Mutating a nanobody against an Imm33-like protein

The surface this nanobody covers is built from a helix near the target's N-terminus, a second helical stretch, and a pair of strands joined by a turn. It belongs to an Imm33-like domain-containing protein from Bacteroidota and mixes nonpolar side chains with charged ones. All structures here are computer models, and each effect on binding is predicted from a modelled interface, not measured.

Target sequence: MTWKEYEEVQKQICKENGADWQATPPDFIIGLATNLDKTPIYGVRDVRSDKTSGWYIWSGEYSAADDFYKPVCAAHLVDLFPPIVHYLGLAEGWRFIIDKDGYEDIWYEQD

Starting nanobody: EVQLVESGGGVVQPGGSLRLSCVASRIISDLGAMAWYRQTPGNQRDWLATILINDRTYYADSVKGRFTVSRDNAKNTVYLQMNSLRPEDTALYYCRDERRDYWGQGTLVTVSS

In silico complex, binder last:
Amino acid sequence: MTWKEYEEVQKQICKENGADWQATPPDFIIGLATNLDKTPIYGVRDVRSDKTSGWYIWSGEYSAADDFYKPVCAAHLVDLFPPIVHYLGLAEGWRFIIDKDGYEDIWYEQD
Amino acid sequence: EVQLVESGGGVVQPGGSLRLSCVASRIISDLGAMAWYRQTPGNQRDWLATILINDRTYYADSVKGRFTVSRDNAKNTVYLQMNSLRPEDTALYYCRDERRDYWGQGTLVTVSS
């Protein structure tokens, strides 16, 4: 189970959805809410920076609290929640929702 | 604890078909994906196919169009339908639970005349 194998699936998911594939380097930071043992899991890809991938990922209820997200290296998701790694190739502006019952929504949201 | 058991391997002529099965010991109800890999002696396991919880499927280029992964949740079973088999498909075939990093013991496929 390598990062390259995940990238192969990411590219196919991007192609299915008409999204450009945008790498998430394994050492880049994502914003991760610590309560990812619930569903649905939500992901939003905002503008990336030199150190961050642009990903914000949470489950259950969203909070606007300043400490809702914790910085996590993208590679740690392979150990914590491997299934969401398949979606991390979606470009800036893309969002996803997934749940344990097989629901999946992937979309682009302009302002 | 989940145990995975592969079956359906055997000897087949080139151009033939086999269907592999992977039975899980309990219902896999989380966000995990299931995948098929193969291994030849002295080499790393090669990824072949992945099925997500929503039944979407993704394939390595080497098997796309020839292999099909599917799932029957009522039977806790994942399948790999292998068509148009070639001698280079000879390998030990494994299924994998991605979330828990569990592997089966493997089932041997030999493609030879």
């Amino acid at each position: 189970m390598t990062w390259k194998e995940y990238e192969e699936v990411q590219k196919q998911i991007c192609k299915e959805n008409g999204a450009d594939w945008q790498a998430t380097p394994p050492d880049f930071i994502i914003g991760l809410a610590t309560n990812l043992d619930k569903t649905p899991i939500y992901g939003v890809r905002d503008v990336r920076s030199d150190k961050t991938s642009g990903w914000y990922i949470w489950s259950g209820e969203y909070s606007a609290a300043d400490d809702f997200y914790k910085p996590v290296c993208a590679a740690h998701l392979v150990d914590l929640f491997p299934p969401i790694v398949h979606y991390l190739g979606l470009a800036e502006g893309w969002r996803f929702i997934i749940d344990k019952d097989g629901y999946e929504d992937i979309w682009y949201e302009q302002d | 604890e989940v145990q995975l058991v592969e079956s359906g391997g055997g000897v087949v002529q080139p151009g033939g078909s086999l269907r592999l099965s992977c039975v899980a010991s309990r219902i896999i109800s989380d966000l995990g994906a299931m995948a098929w890999y193969r291994q030849t002696p002295g080499n790393q396991r090669d990824w072949l196919a992945t099925i997500l919880i929503n039944d979407r499927t993704y394939y390595a280029d080497s098997v796309k169009g020839r292999f099909t992964v599917s799932r029957d949740n009522a039977k806790n079973t994942v399948y790999l339908q292998m068509n148009s088999l070639r001698p280079e498909d000879t390998a030990l075939y494994y299924c994998r639970d991605e979330r828990r990093d569990y592997w089966g013991q493997g089932t041997l496929v030999t493609v030879s005349s």

Residues are numbered sequentially along each chain, without an antibody numbering scheme. Each design adds one mutation to the parent sequence, meaning the best design so far, and is compared with it.

1. What happens if the binder's arginine 99, in CDR3, is changed to tyrosine? Prediction: The modelled interaction stays about as strong. Arginine rests against the target's Phe81 and Pro83, and tyrosine against Phe81 and Pro82. Either can offer nonpolar surface to these rings, so the positive charge seems dispensable. The parent sequence stays.

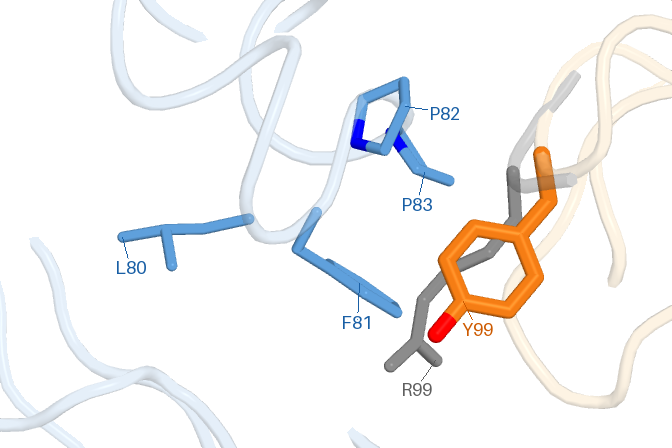
Arginine 99 to tyrosine beside the target's Phe81, Pro82 and Pro83, with the old side chain gray, the new one orange and target residues blue. These views use one predicted model apiece and draw its polar contacts as dashes; a bond that most other predictions lack is treated as absent in the text.

2. How does the binder respond to isoleucine 53 to leucine, in CDR2? Prediction: Affinity is expected to change little. Both isomers lie against the target's Lys100, and leucine also reaches Gly102. Rearranging the same carbon atoms apparently adds little, and isoleucine remains.

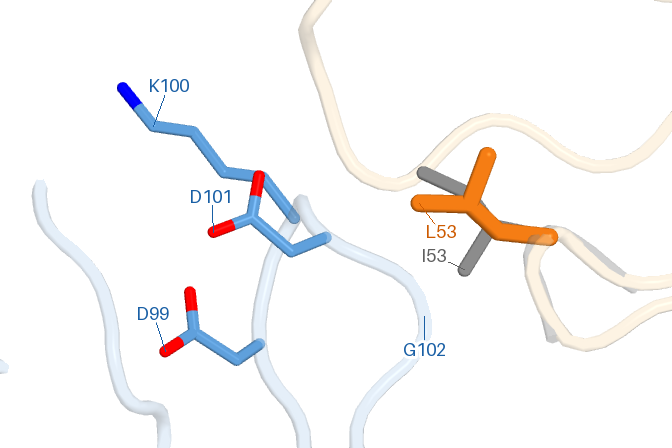
Isoleucine 53 to leucine near the target's Lys100 and Gly102.

3. What about the neighbouring CDR2 position, with leucine 52 to asparagine? Prediction: The mutation is predicted to weaken binding sharply. Leucine sits against the target's His86, whereas the mutant cannot be placed reliably on the target. A shorter, polar amide is probably a poor cover for the histidine ring. Leucine is kept.

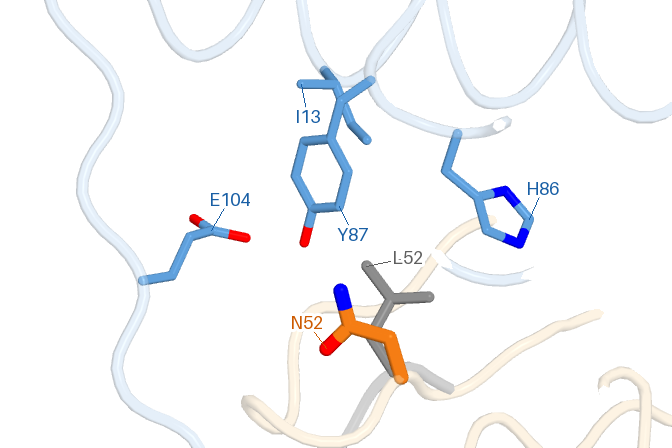
Leucine 52 to asparagine, overlaid on the earlier pose, near the target's His86 and Tyr87.

4. What follows from asparagine 54 to aspartate, also in CDR2? Prediction: A large reduction in affinity is expected. Asparagine touches the target's Gly102 and hydrogen-bonds to Glu104. Aspartate has nearly the same shape but cannot donate that bond, and its negative charge probably repels the glutamate. No dependable binding arrangement emerges, and the mutation is dropped.

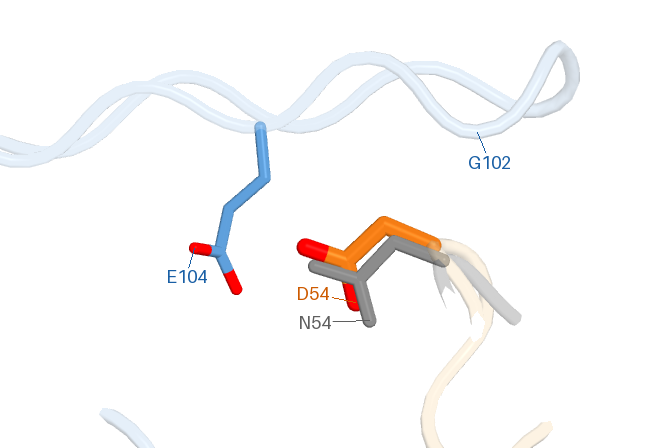
Asparagine 54 to aspartate beside the target's Gly102 and Glu104.

5. Further along CDR2, what does tyrosine 58 to valine do? Prediction: The modelled interaction gets much weaker. Tyrosine lies along the target's first helix, across Val9, Gln12, Ile13 and Glu16, and hydrogen-bonds to Glu16. Valine probably cannot span that surface and has no hydroxyl to offer. Its complex is too uncertain to interpret, and tyrosine stays.

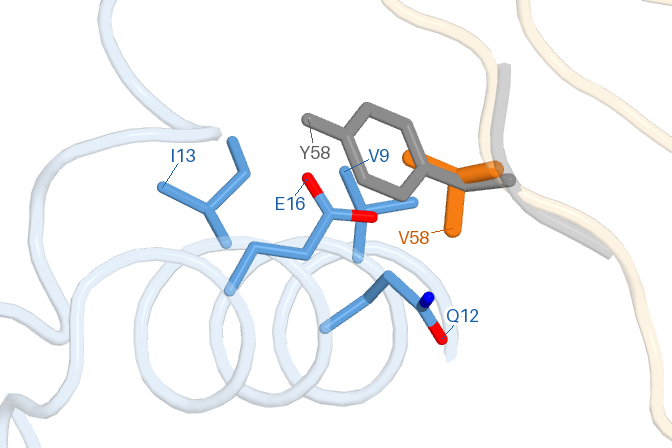
Tyrosine 58 to valine with the target's Val9, Gln12, Ile13 and Glu16.

6. And the binder's tyrosine 58 to leucine? Prediction: This is predicted to destabilize the complex severely. Leucine is longer than valine and should suit the target's Val9 and Ile13, yet the model finds no convincing fit. Hydrophobicity seems insufficient without the flat ring or the bond to Glu16. The parent sequence is unchanged.

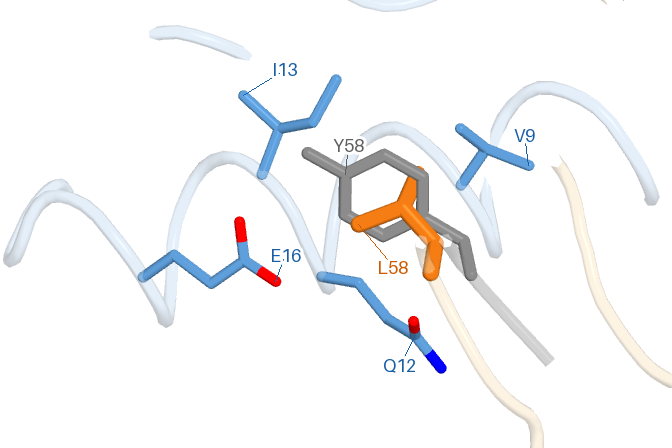
Tyrosine 58 to leucine facing the target's Val9, Gln12, Ile13 and Glu16.

7. What is the effect of the binder's isoleucine 53 to phenylalanine? Prediction: It is expected to enhance affinity. The side chain trades contact with the target's Lys100 for Ile98 and Gly102, suggesting that the larger ring reaches nonpolar surface that isoleucine and leucine miss. Elsewhere, the binder's framework Trp47 gains a hydrogen bond involving the backbone with the target's Glu5, while the binder's Leu31 leaves Lys100 and its Glu98 loses a hydrogen bond to the target's Tyr6. This design becomes the parent sequence.

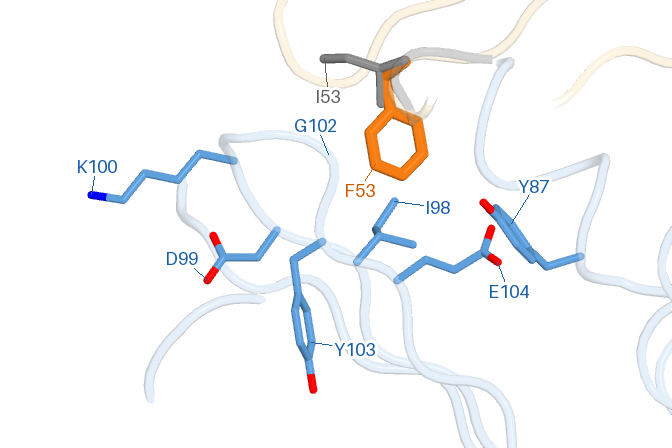
Isoleucine 53 to phenylalanine among the target's Tyr87, Ile98, Lys100 and Gly102.

8. With Phe53 in the binder, what does asparagine 54 to arginine do? Prediction: The modelled interaction gets stronger. Asparagine's hydrogen bond to the target's Glu104 gives way to a main-chain hydrogen bond between the binder's residue 54 and the target's Gly102. The binder's Ala33 and Phe53 now reach the target's Pro83, and its Leu52 reaches Tyr87, although Leu31 and Tyr37 give up contacts. Arginine forms no salt bridge, so the benefit may come from how the loop settles. The mutation joins the parent sequence.

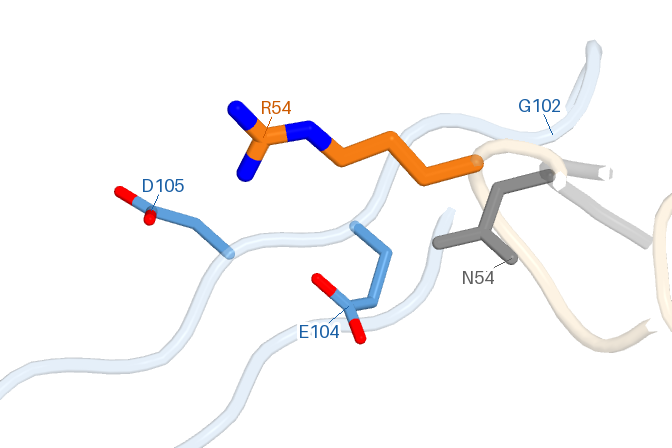
Asparagine 54 to arginine near the target's Gly102, Glu104 and Asp105.

9. How does the binder's leucine 52 to isoleucine compare? Prediction: Binding is predicted to weaken. Leucine now touches both His86 and Tyr87 of the target, but isoleucine keeps only His86. Branching nearer the backbone probably makes it a poorer fit, so shape matters as well as the nonpolar character that asparagine lacks. Leucine remains.

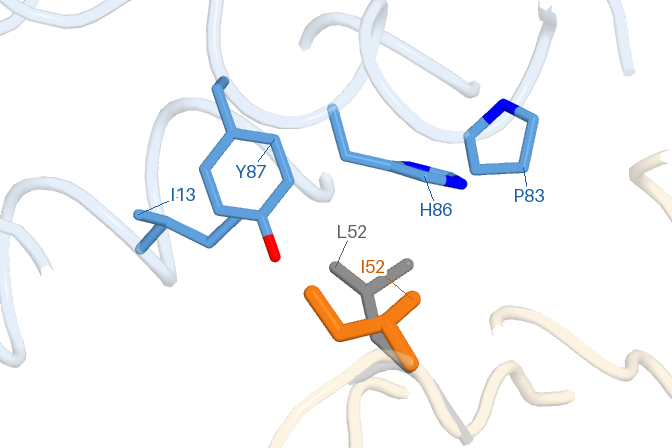
Leucine 52 to isoleucine beside the target's Pro83, His86 and Tyr87.

10. What comes of the binder's phenylalanine 53 to leucine? Prediction: Affinity is expected to fall steeply. In the parent sequence the ring contacts the target's Pro83, Tyr87, Ile98 and Glu104, of which leucine retains only Ile98. The binder's Leu52 also loses Tyr87, and Arg54 loses its bond to Gly102. Leucine matches isoleucine in design 2, but the comparison here is with a ring that appears to brace the whole loop. Phenylalanine stays.

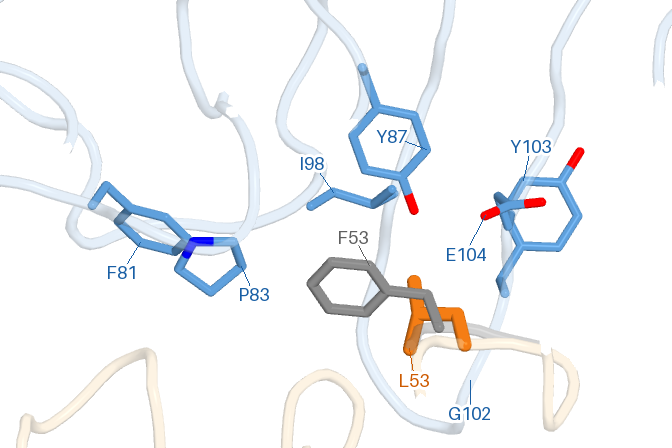
Phenylalanine 53 to leucine among the target's Pro83, Tyr87, Ile98 and Glu104.

11. What if the binder's tyrosine 58 is changed to lysine? Prediction: The complex is predicted to be strongly destabilized. Lysine could in principle pair with the target's Glu16, but no trustworthy placement results. A thin, flexible chain probably cannot replace the ring lying over Val9 and Ile13. The mutation is set aside.

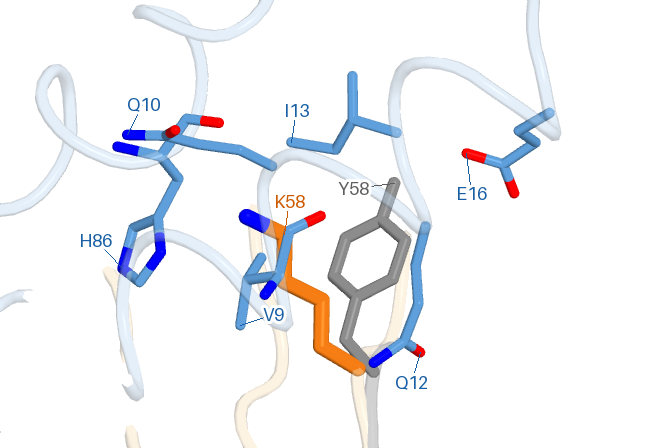
Tyrosine 58 to lysine, overlaid on the earlier pose, with the target's Val9, Gln12, Ile13 and Glu16.

12. What does the binder's tyrosine 58 to tryptophan bring? Prediction: The modelled interaction gets far weaker. Tryptophan is aromatic and can donate a hydrogen bond, yet how this mutant would sit is unresolved. Its bulk and differently placed donor may prevent it from covering the target's helix while reaching Glu16. Tyrosine is retained.

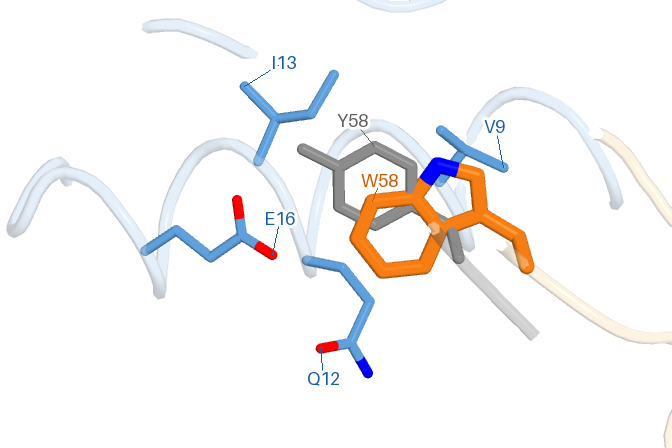
Tyrosine 58 to tryptophan against the target's Val9, Gln12, Ile13 and Glu16.

13. In CDR3, what is the result of glutamate 98 to methionine? Prediction: This is expected to reduce affinity greatly. The binder's glutamate touches and hydrogen-bonds to the target's His86. Methionine is similar in length but lacks the carboxylate, and the model settles on no clear complex. That polar bond is probably important, and glutamate stays.

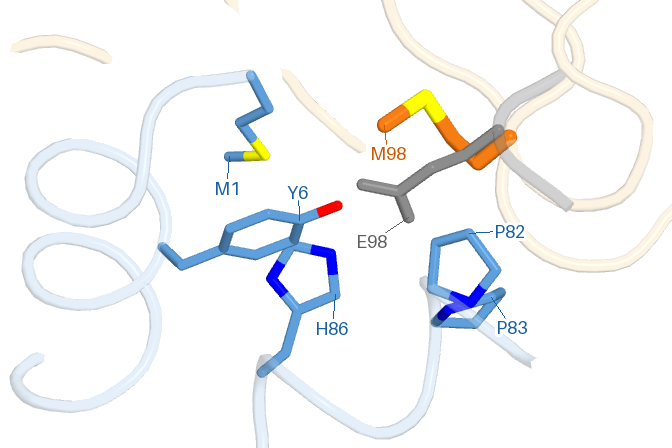
Glutamate 98 to methionine, overlaid on the earlier pose, near the target's Tyr6, Pro82, Pro83 and His86.

14. Turning to CDR1, what does aspartate 30 to threonine do? Prediction: It is predicted to weaken binding. Aspartate only grazes the target's Gly102, whereas threonine touches Asp101 and hydrogen-bonds to its backbone. The binder's Arg54 also gains contact with the target's Glu104. These additions do not explain the loss, a reminder that more contacts need not mean a better design. Aspartate is kept.

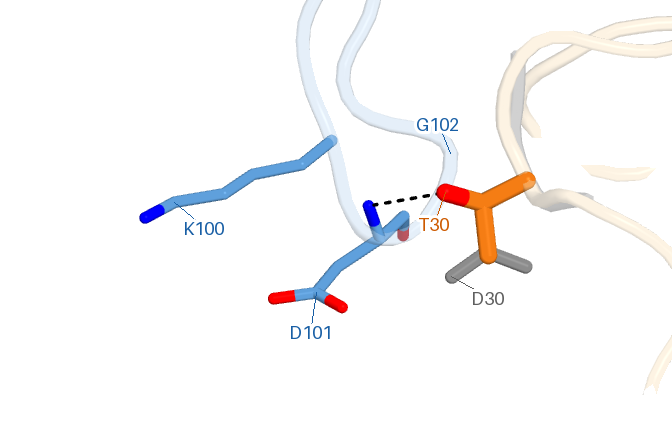
Aspartate 30 to threonine by the target's Lys100, Asp101 and Gly102.

15. How does the binder's tyrosine 58 to serine fare? Prediction: Much lower affinity is expected. Serine keeps a hydroxyl, but probably holds it too near the backbone to reach the target's Glu16 and leaves Val9 and Ile13 uncovered. The binder's position becomes uncertain, and the parent sequence stands.

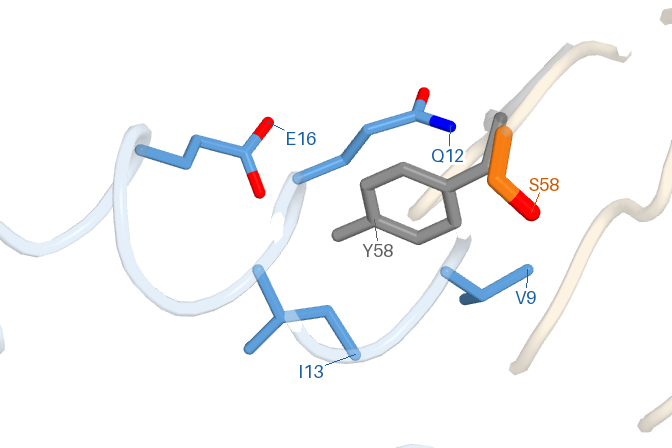
Tyrosine 58 to serine opposite the target's Val9, Gln12, Ile13 and Glu16.

16. What happens with the binder's arginine 99 to lysine? Prediction: The predicted stability of the complex is essentially unchanged. Lysine meets the target's Phe81 and Pro83 just as arginine does. Together with the tyrosine result, this suggests that a range of large side chains can serve. Arginine remains.

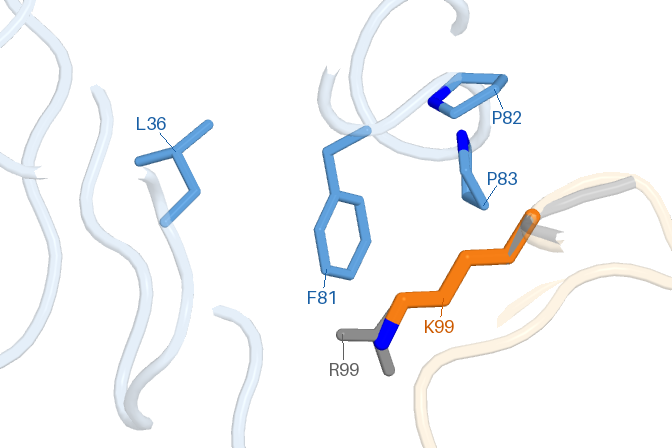
Arginine 99 to lysine next to the target's Phe81, Pro82 and Pro83.

17. What is the effect of leucine 31 to isoleucine, in CDR1? Prediction: The modelled interaction holds roughly steady. Leucine touches the target's Thr39 and Asp99, while isoleucine makes no lasting contact. Leucine's contacts may be worth little, or may be offset as the binder's Tyr37 meets the target's Met1 and its Arg54 meets Glu104. The mutation is not adopted.

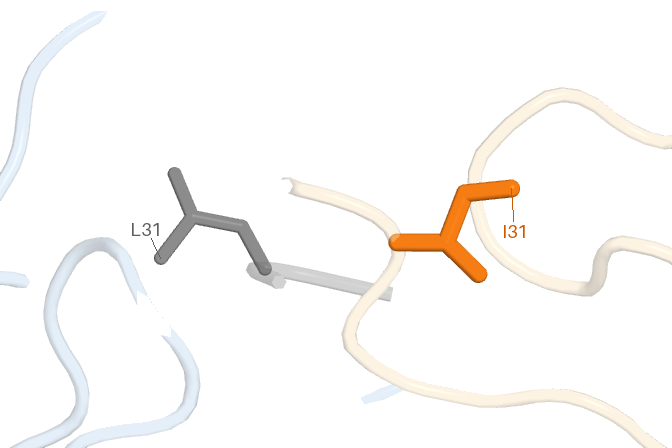
Leucine 31 to isoleucine, with the old binder overlaid on the new pose and no target residue near enough to draw.

18. What about the binder's arginine 54 to glycine? Prediction: Binding is predicted to be about the same. Glycine has no side chain, yet preserves the main-chain hydrogen bond to the target's Gly102. This suggests that the gain in design 8 owes more to replacing asparagine and forming that bond than to arginine's charge. The parent sequence keeps arginine.

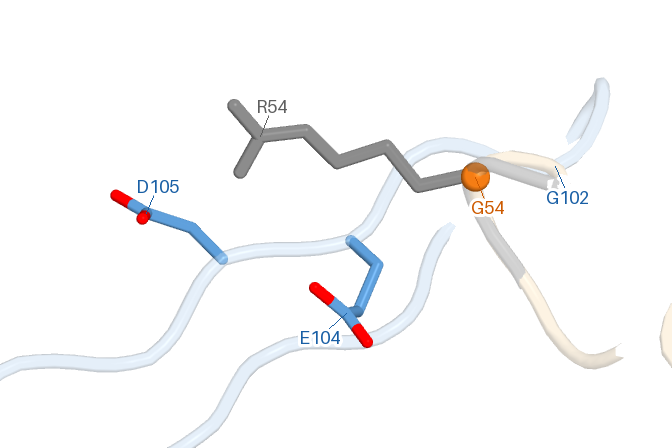
Arginine 54 to glycine near the target's Gly102, Glu104 and Asp105.

The best overall is design 8, which carries isoleucine 53 to phenylalanine and asparagine 54 to arginine. It is predicted to bind far more strongly than the starting nanobody, although confidence in its modelled interface is only moderate.

Final nanobody: EVQLVESGGGVVQPGGSLRLSCVASRIISDLGAMAWYRQTPGNQRDWLATILFRDRTYYADSVKGRFTVSRDNAKNTVYLQMNSLRPEDTALYYCRDERRDYWGQGTLVTVSS

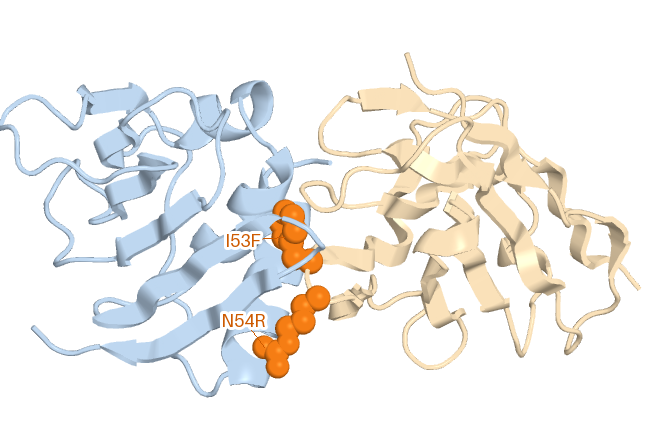
The whole final complex, with the target pale blue, the binder pale orange and the side chains that differ from the start as orange spheres.

Against this target, the predictions favor an interface centred on CDR2. Binder position 58 calls for tyrosine, with its ring along the target's first helix and its hydroxyl at Glu16. Position 53 favors phenylalanine, bridging the target's Pro83, Tyr87 and Ile98, and position 52 favors leucine against His86 and Tyr87. Position 54 does best with a main-chain bond to the target's Gly102, which arginine and glycine both provide. In CDR3, the binder's Glu98 supplies a hydrogen bond to the target's His86 that appears worth keeping. The binder's Trp47, Arg56 and Tyr59 also contribute contacts, including salt bridges from Arg56 to the target's Glu16 and Glu104, but these positions are untested.

Binder positions 31 and 99 tolerate the substitutions tried. The predictions argue against aspartate at 54 beside the target's Glu104, smaller aliphatic residues at 53, asparagine or isoleucine at 52, methionine at 98, threonine at 30, and every tested replacement for Tyr58.